# Fitting a minibinder to Leptospira ClpS

The target is the ATP-dependent Clp protease adaptor protein ClpS from Leptospira: MTEQNQPSIFEETKTHFDSVYSYFVILFNDSIHEFSYVEDCLMKLCFKTKKDAKKIAMEAHTNGKAVCFQGSMEECETVAENMTNANLTVILGL

The starting design is an 86-residue minibinder: QKFLTPEERKILDRLEKKAKKVAKRFEKRAAGITDPEERKRFEKFNRRFLRFFEKQVEKLAEENPEKLTKKAPIFADILEALAAAN

Predicted complex (target, then binder):
Amino acid sequence: MTEQNQPSIFEETKTHFDSVYSYFVILFNDSIHEFSYVEDCLMKLCFKTKKDAKKIAMEAHTNGKAVCFQGSMEECETVAENMTNANLTVILGL
Amino acid sequence: QKFLTPEERKILDRLEKKAKKVAKRFEKRAAGITDPEERKRFEKFNRRFLRFFEKQVEKLAEENPEKLTKKAPIFADILEALAAAN
Repeated sequence: MTEQNQPSIFEETKTHFDSVYSYFVILFNDSIHEFSYVEDCLMKLCFKTKKDAKKIAMEAHTNGKAVCFQGSMEECETVAENMTNANLTVILGL
Repeated sequence: QKFLTPEERKILDRLEKKAKKVAKRFEKRAAGITDPEERKRFEKFNRRFLRFFEKQVEKLAEENPEKLTKKAPIFADILEALAAAN
């Protein structure tokens, strides 16, 4: 009920389905942590493969920020809080 | 619970001002959303975004204010991009 409680499930259009997955968690390059630690957090907390974790960590390093998770608002909030508790710098996005 | 230097306080004030600007733009966007359920979700996101942002800034300021100084331009750029996204 709680995780799958969508408003008006039977009355929703296809566009509402897409908006459920339109939220992001954005990882900042804070230059504090080793790449291996950041990669481990991306795998454990953002559910990334090792390959994708390396790409995201490098993008954050190179570009200053990288999207590290996409999902529902509740999923993104949980991921962002977990990343913050691991001392990584993240923000929520649309 | 640490005292902030005047420079660090100035940086926090600037970030808070930008976050309020983002919040105002989110409210404006919410007023233009015709689907009531989509508006409700967006308004909920706006509240959670601000709470999460404030908590993160407070944690940095309390634990290591010089990191807040170092990251303030990046935070400001992200906030501005979010405000401008529609």

The binder's helix 2 lies against a target helix bearing M73, E77, A80 and T84, and against the strand from T89 to G93. Its helix 3 reaches target F28, D30, T89 and I91.

Nothing here is measured: structures and binding effects alike are computed. Each trial edits the best design so far, called the template.

## Helix 2 and the target strand

Trial 1. Binder Q56 touches target T84 and hydrogen-bonds to the V90 backbone. Following Q56F, how does binding compare with the template's?

Result: It is predicted to be worse, and no reliable pose emerges. Phenylalanine cannot make that hydrogen bond, which probably explains the loss.

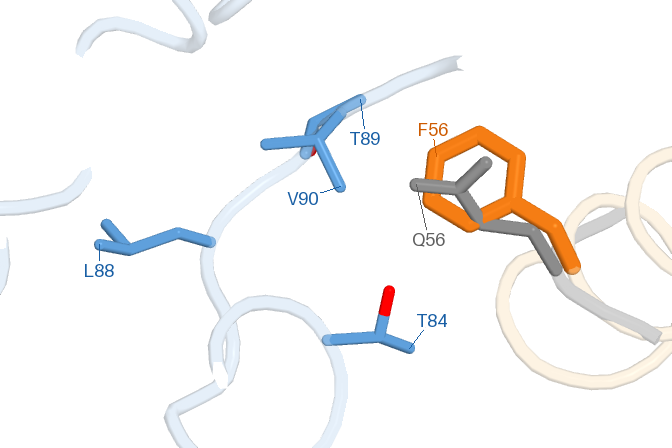
Q56F overlaid on the earlier pose, with the old side chain gray, the new one orange, and target T84, L88, T89 and V90 blue. The close-ups each come from a single predicted structure, whose polar contacts are dashed; the discussion ignores those that don't recur across predictions.

Trial 2. Binder F45 rests on target Y23, M73, L92, G93 and L94. Would F45Y be expected to raise or lower binding?

Result: Raise it, by prediction, so F45Y enters the template. The pose shifts: Y45 keeps target Y23 and M73, while binder F49 gains M73, G93 and L94 but leaves I91. The benefit may come from this resettling.

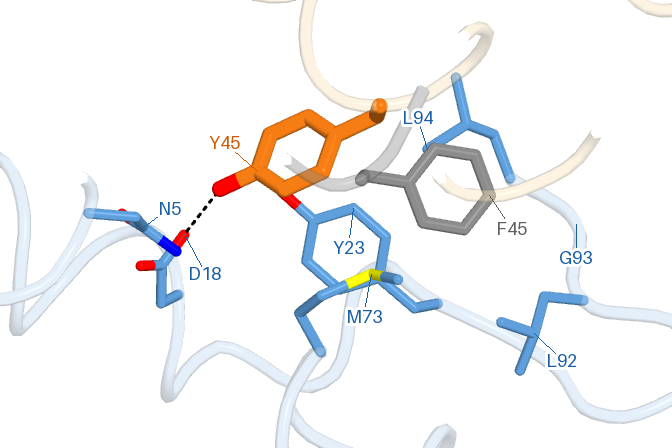
F45Y beside target Y23, M73, L92, G93 and L94.

## The margins of the site

Trial 3. Binder R41 touches target F17, and binder K70 touches target I32. With R41K and K70N together, does the binder hold on as well?

Result: No, its modelled grip is far weaker, and its placement is uncertain. Either shorter side chain might lose its contact, but we cannot tell which matters.

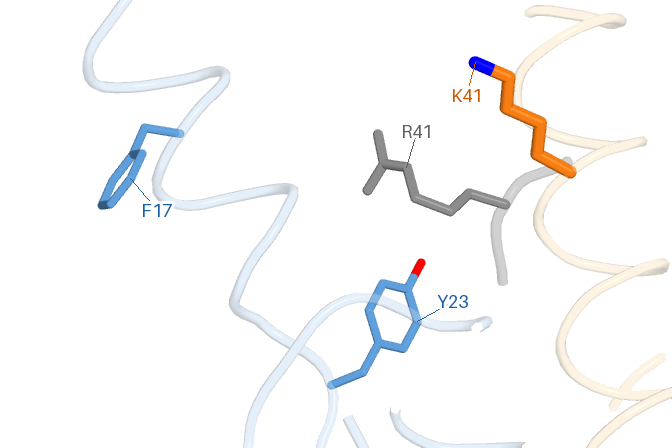
R41K near target F17 and Y23.

Trial 4. Binder N64 sits in a loop, with no lasting target contact. Is N64Y affinity-enhancing, affinity-reducing or neutral?

Result: Affinity-reducing, as computed, with no dependable pose. The contacts do not explain why.

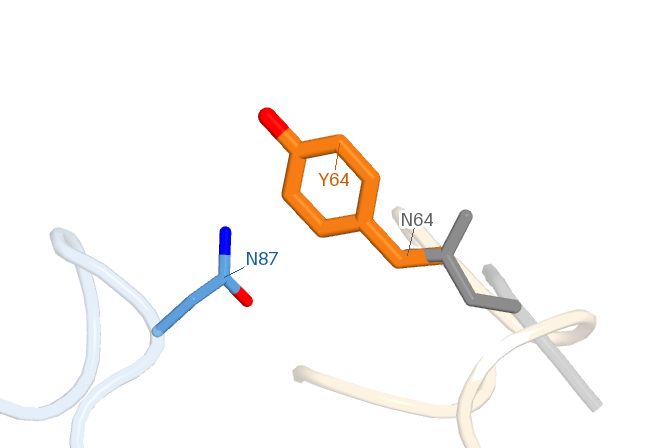
N64Y with target N87.

## The aromatic face of helix 2

Trial 5. Binder F49 lies against target M73, L92, G93 and L94. Does F49L improve binding?

Result: No, predicted binding worsens, and the pose is unresolved. Leucine is still hydrophobic, so the ring's size or flatness probably matters.

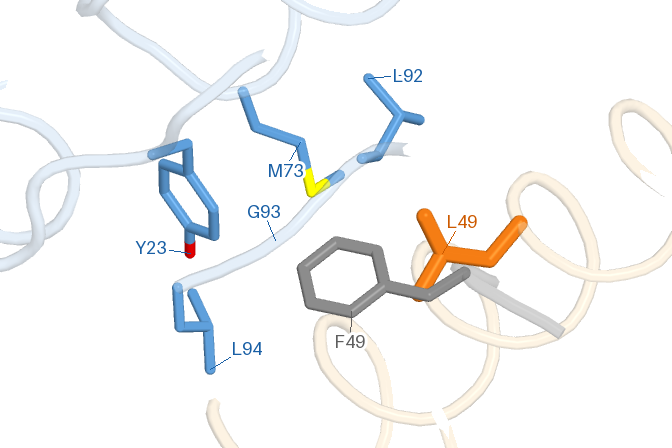
F49L among target Y23, M73, L92 and L94.

Trial 6. Binder F49 still covers that patch. Following F49E, how does the binder compare with the template?

Result: It is expected to bind worse, and cannot be placed reliably. Glutamate removes the ring and would probably bury a charge against nonpolar surface.

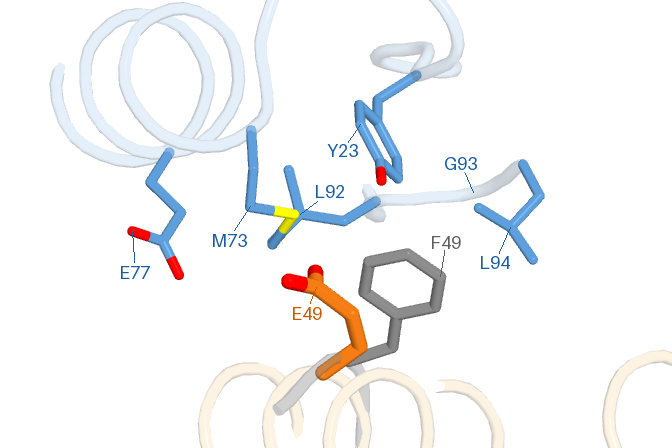
F49E overlaid on the earlier pose, near target M73, E77, L92 and L94.

Trial 7. Binder F52 contacts target A80, E81 and L92. Would F52Y raise or lower binding?

Result: Lower it, by prediction, leaving the pose in doubt. This spot may lack room or a partner for the added hydroxyl.

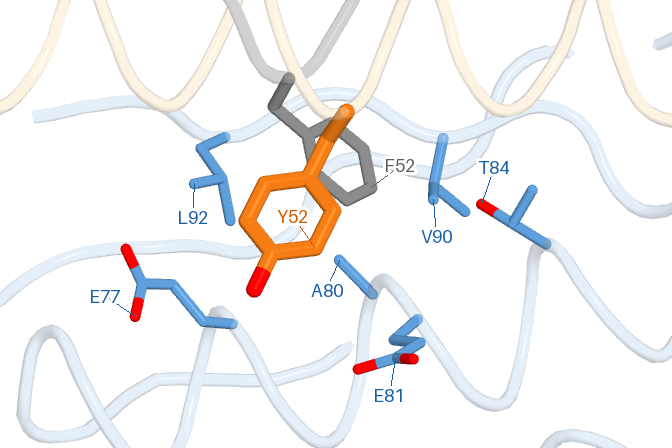
F52Y facing target A80, E81, T84 and L92.

## Along helix 3

Trial 8. Binder I78 nestles against target F28 and I91. Does the I78V variant hold on as well as before?

Result: No, it is predicted to hold on less well, with no clear pose. Valine is one carbon smaller and probably underfills this hydrophobic contact.

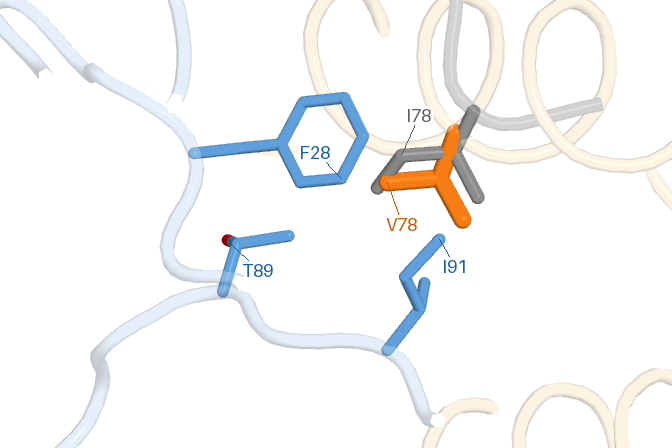
I78V beside target F28, T89 and I91.

Trial 9. Binder L82 makes no persistent target contact. How would you classify L82Y: affinity-enhancing, affinity-reducing or neutral?

Result: Strongly affinity-reducing in the prediction, with no trustworthy pose. The contacts offer no explanation, though a bulky ring might disturb this template's packing.

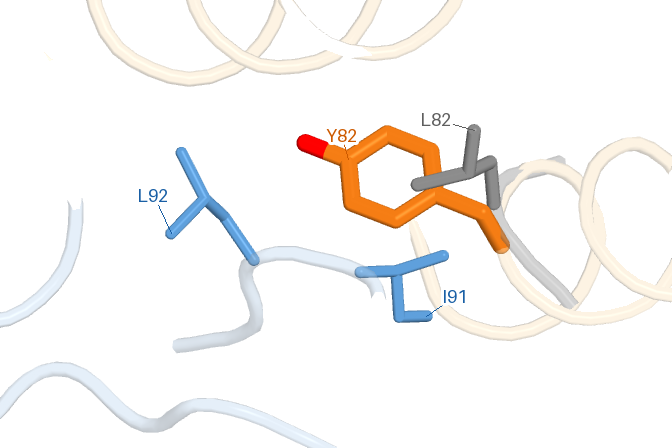
L82Y near target I91 and L92.

## Across both helices

Trial 10. The template still carries only F45Y, and its Y45 touches target Y23 and M73. Does Y45L improve binding?

Result: Yes, predicted binding improves, and L45 is carried forward. Leucine contacts target Y23 and L94. It may fit this template more comfortably, although that small exchange of contacts hardly explains the gain.

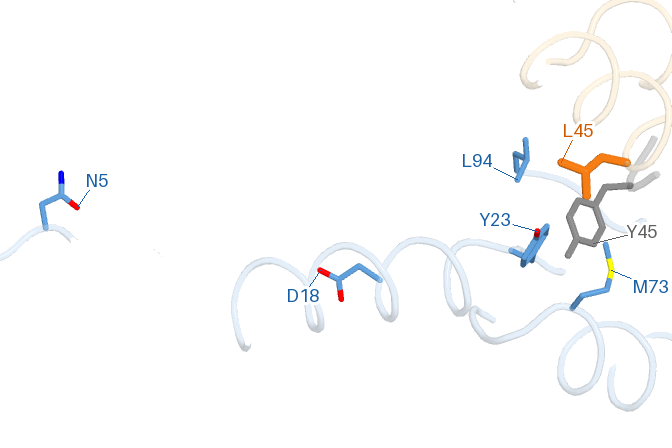
Y45L among target Y23, M73 and L94.

Trial 11. Binder F52 meets target A80, E81 and L92, while binder L82 grazes target I91 and L92. Following F52I and L82Y together, how does binding compare?

Result: It is computed to be better, and both edits join the template. I52 meets target E77, A80 and L92, while Y82 only brushes L92 and G93. Nearby, binder L45 gains target L92, and binder F49 trades target Y23, M73 and L92 for I91.

Repacking may explain the gain. It is tempting to credit F52I, since L82Y alone fares badly, but that comparison uses a different template, and F52I is not isolated.

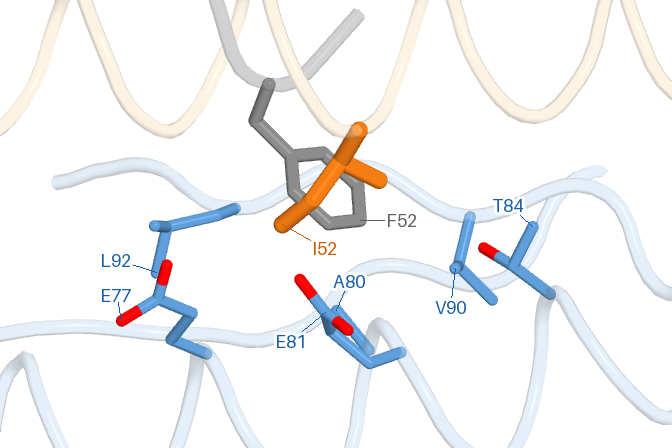
F52I facing target E77, A80, E81 and L92.

Trial 12. Binder I78 remains against target F28 and I91. Would I78Y be expected to raise or lower binding?

Result: Lower it sharply, by prediction, with no settled pose. Since smaller valine also loses, this site seems to need isoleucine's particular size and shape.

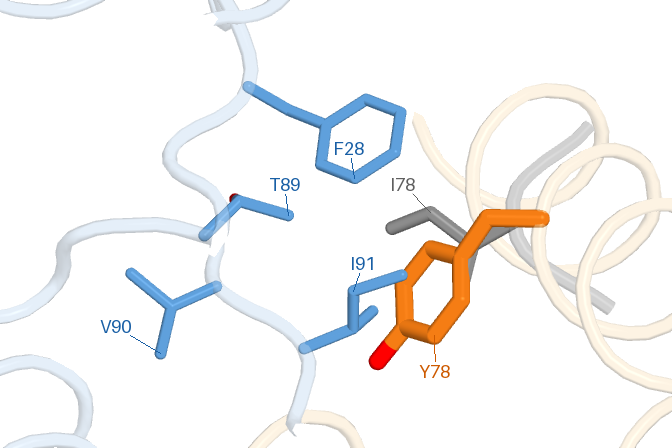
I78Y beside target F28, T89, V90 and I91.

Trial 13. Binder I52 contacts target E77, A80 and L92, and binder F75 skims target T89. With I52S and F75E, does the binder hold on as well?

Result: No, its modelled hold is far weaker and its position unclear. Both edits replace hydrophobic side chains with polar ones, and either could be responsible.

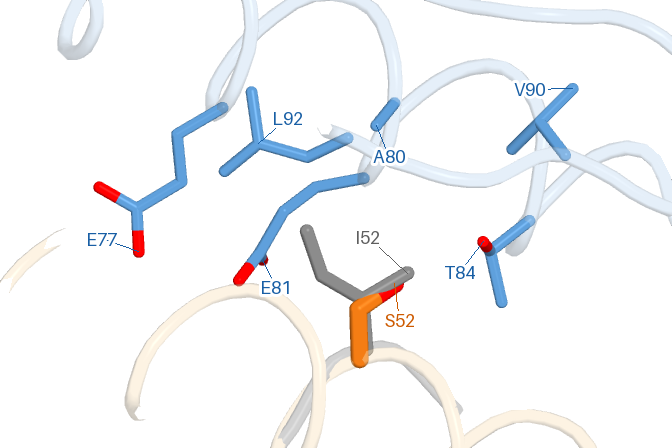
I52S overlaid on the earlier pose, near target E77, A80 and L92.

## Between the target's helix and strand

Trial 14. Binder I52 still spans target E77, A80 and L92. Is I52V affinity-enhancing, affinity-reducing or neutral?

Result: Strongly affinity-reducing, as computed. Valine keeps target A80 and L92 but loses E77, and binder K67 leaves target I32. Isoleucine's extra carbon apparently helps seat the helix.

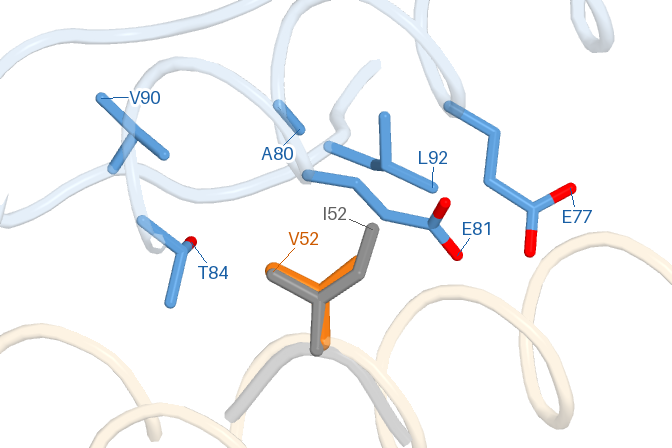
I52V facing target E77, A80 and L92.

Trial 15. Binder Q56 leans on target T84 and hydrogen-bonds to both T84 and the V90 backbone. Does Q56L improve binding?

Result: No, predicted binding is far worse, with no convincing pose. Leucine is close to glutamine in size, so the likely cause, as with phenylalanine, is the missing amide.

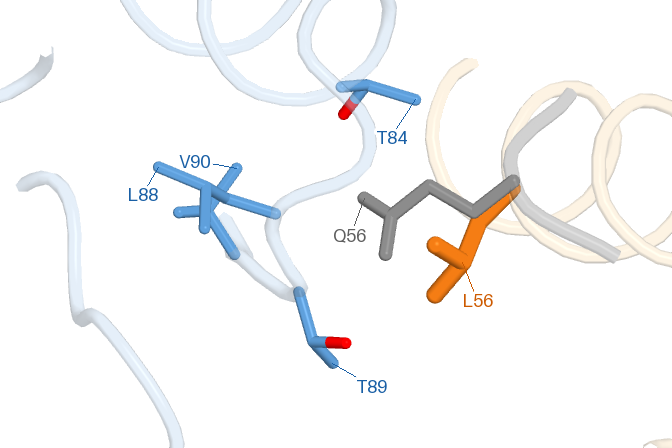
Q56L beside target T84, L88, T89 and V90.

Trial 16. Binder L45 now touches target Y23, M73, L92 and L94. Following L45Y, how does the binder compare with the template?

Result: It is predicted to bind better, and becomes the template. Y45 keeps those contacts, adds target G93 and hydrogen-bonds to the L92 backbone. Elsewhere, binder Q56 gains packing against target V90, binder K70 meets target I32, and binder K71 hydrogen-bonds to the backbone of target N87.

Why does this reverse trial 10? The template has since acquired I52 and Y82, which may position tyrosine to make a bond it lacks in the earlier setting.

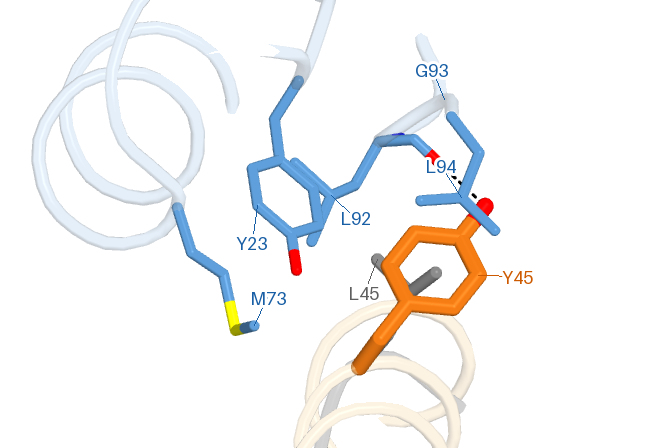
L45Y among target Y23, M73, L92, G93 and L94.

## The whole interface

The best design carries F45Y, F52I and L82Y: QKFLTPEERKILDRLEKKAKKVAKRFEKRAAGITDPEERKRFEKYNRRFLRIFEKQVEKLAEENPEKLTKKAPIFADILEAYAAAN

It is predicted to bind far better than the starting design, and its interface is modelled with confidence.

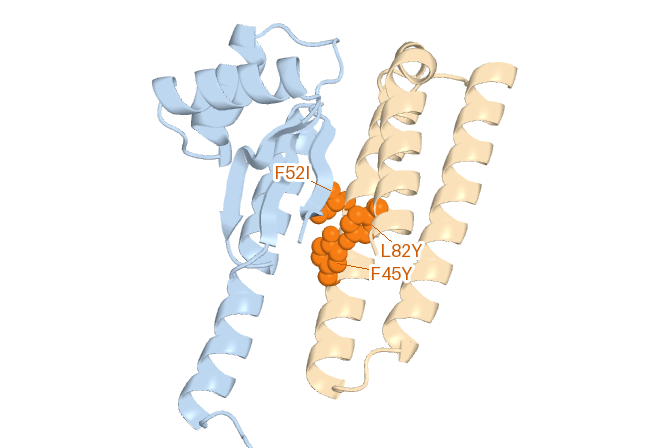
The final complex, with the target pale blue, the binder pale orange, and side chains that differ from the start as orange spheres.

So what does ClpS want from a binder? The predictions favor a closely fitted hydrophobic core: I52 against target E77, A80 and L92, I78 against target F28 and I91, and a phenylalanine at 49, here also touching I91. They favor hydrogen bonds to the target strand's backbone, from Q56 to V90 and from Y45 to L92, although the choice between tyrosine and leucine at 45 depends on the rest of the binder.

Around that core, binder R48, R51 and K71 form modelled salt bridges with the target's acidic E77, E81 and D30, though no trial tests them. Y82 has no demonstrated benefit of its own.

The predictions argue against replacing the amide at 56 with a hydrophobic group, putting leucine or glutamate at 49, or using valine or tyrosine at 52 or 78. They also counsel care at the margins, where even a loop position with no lasting contact, such as binder N64, can be costly to edit.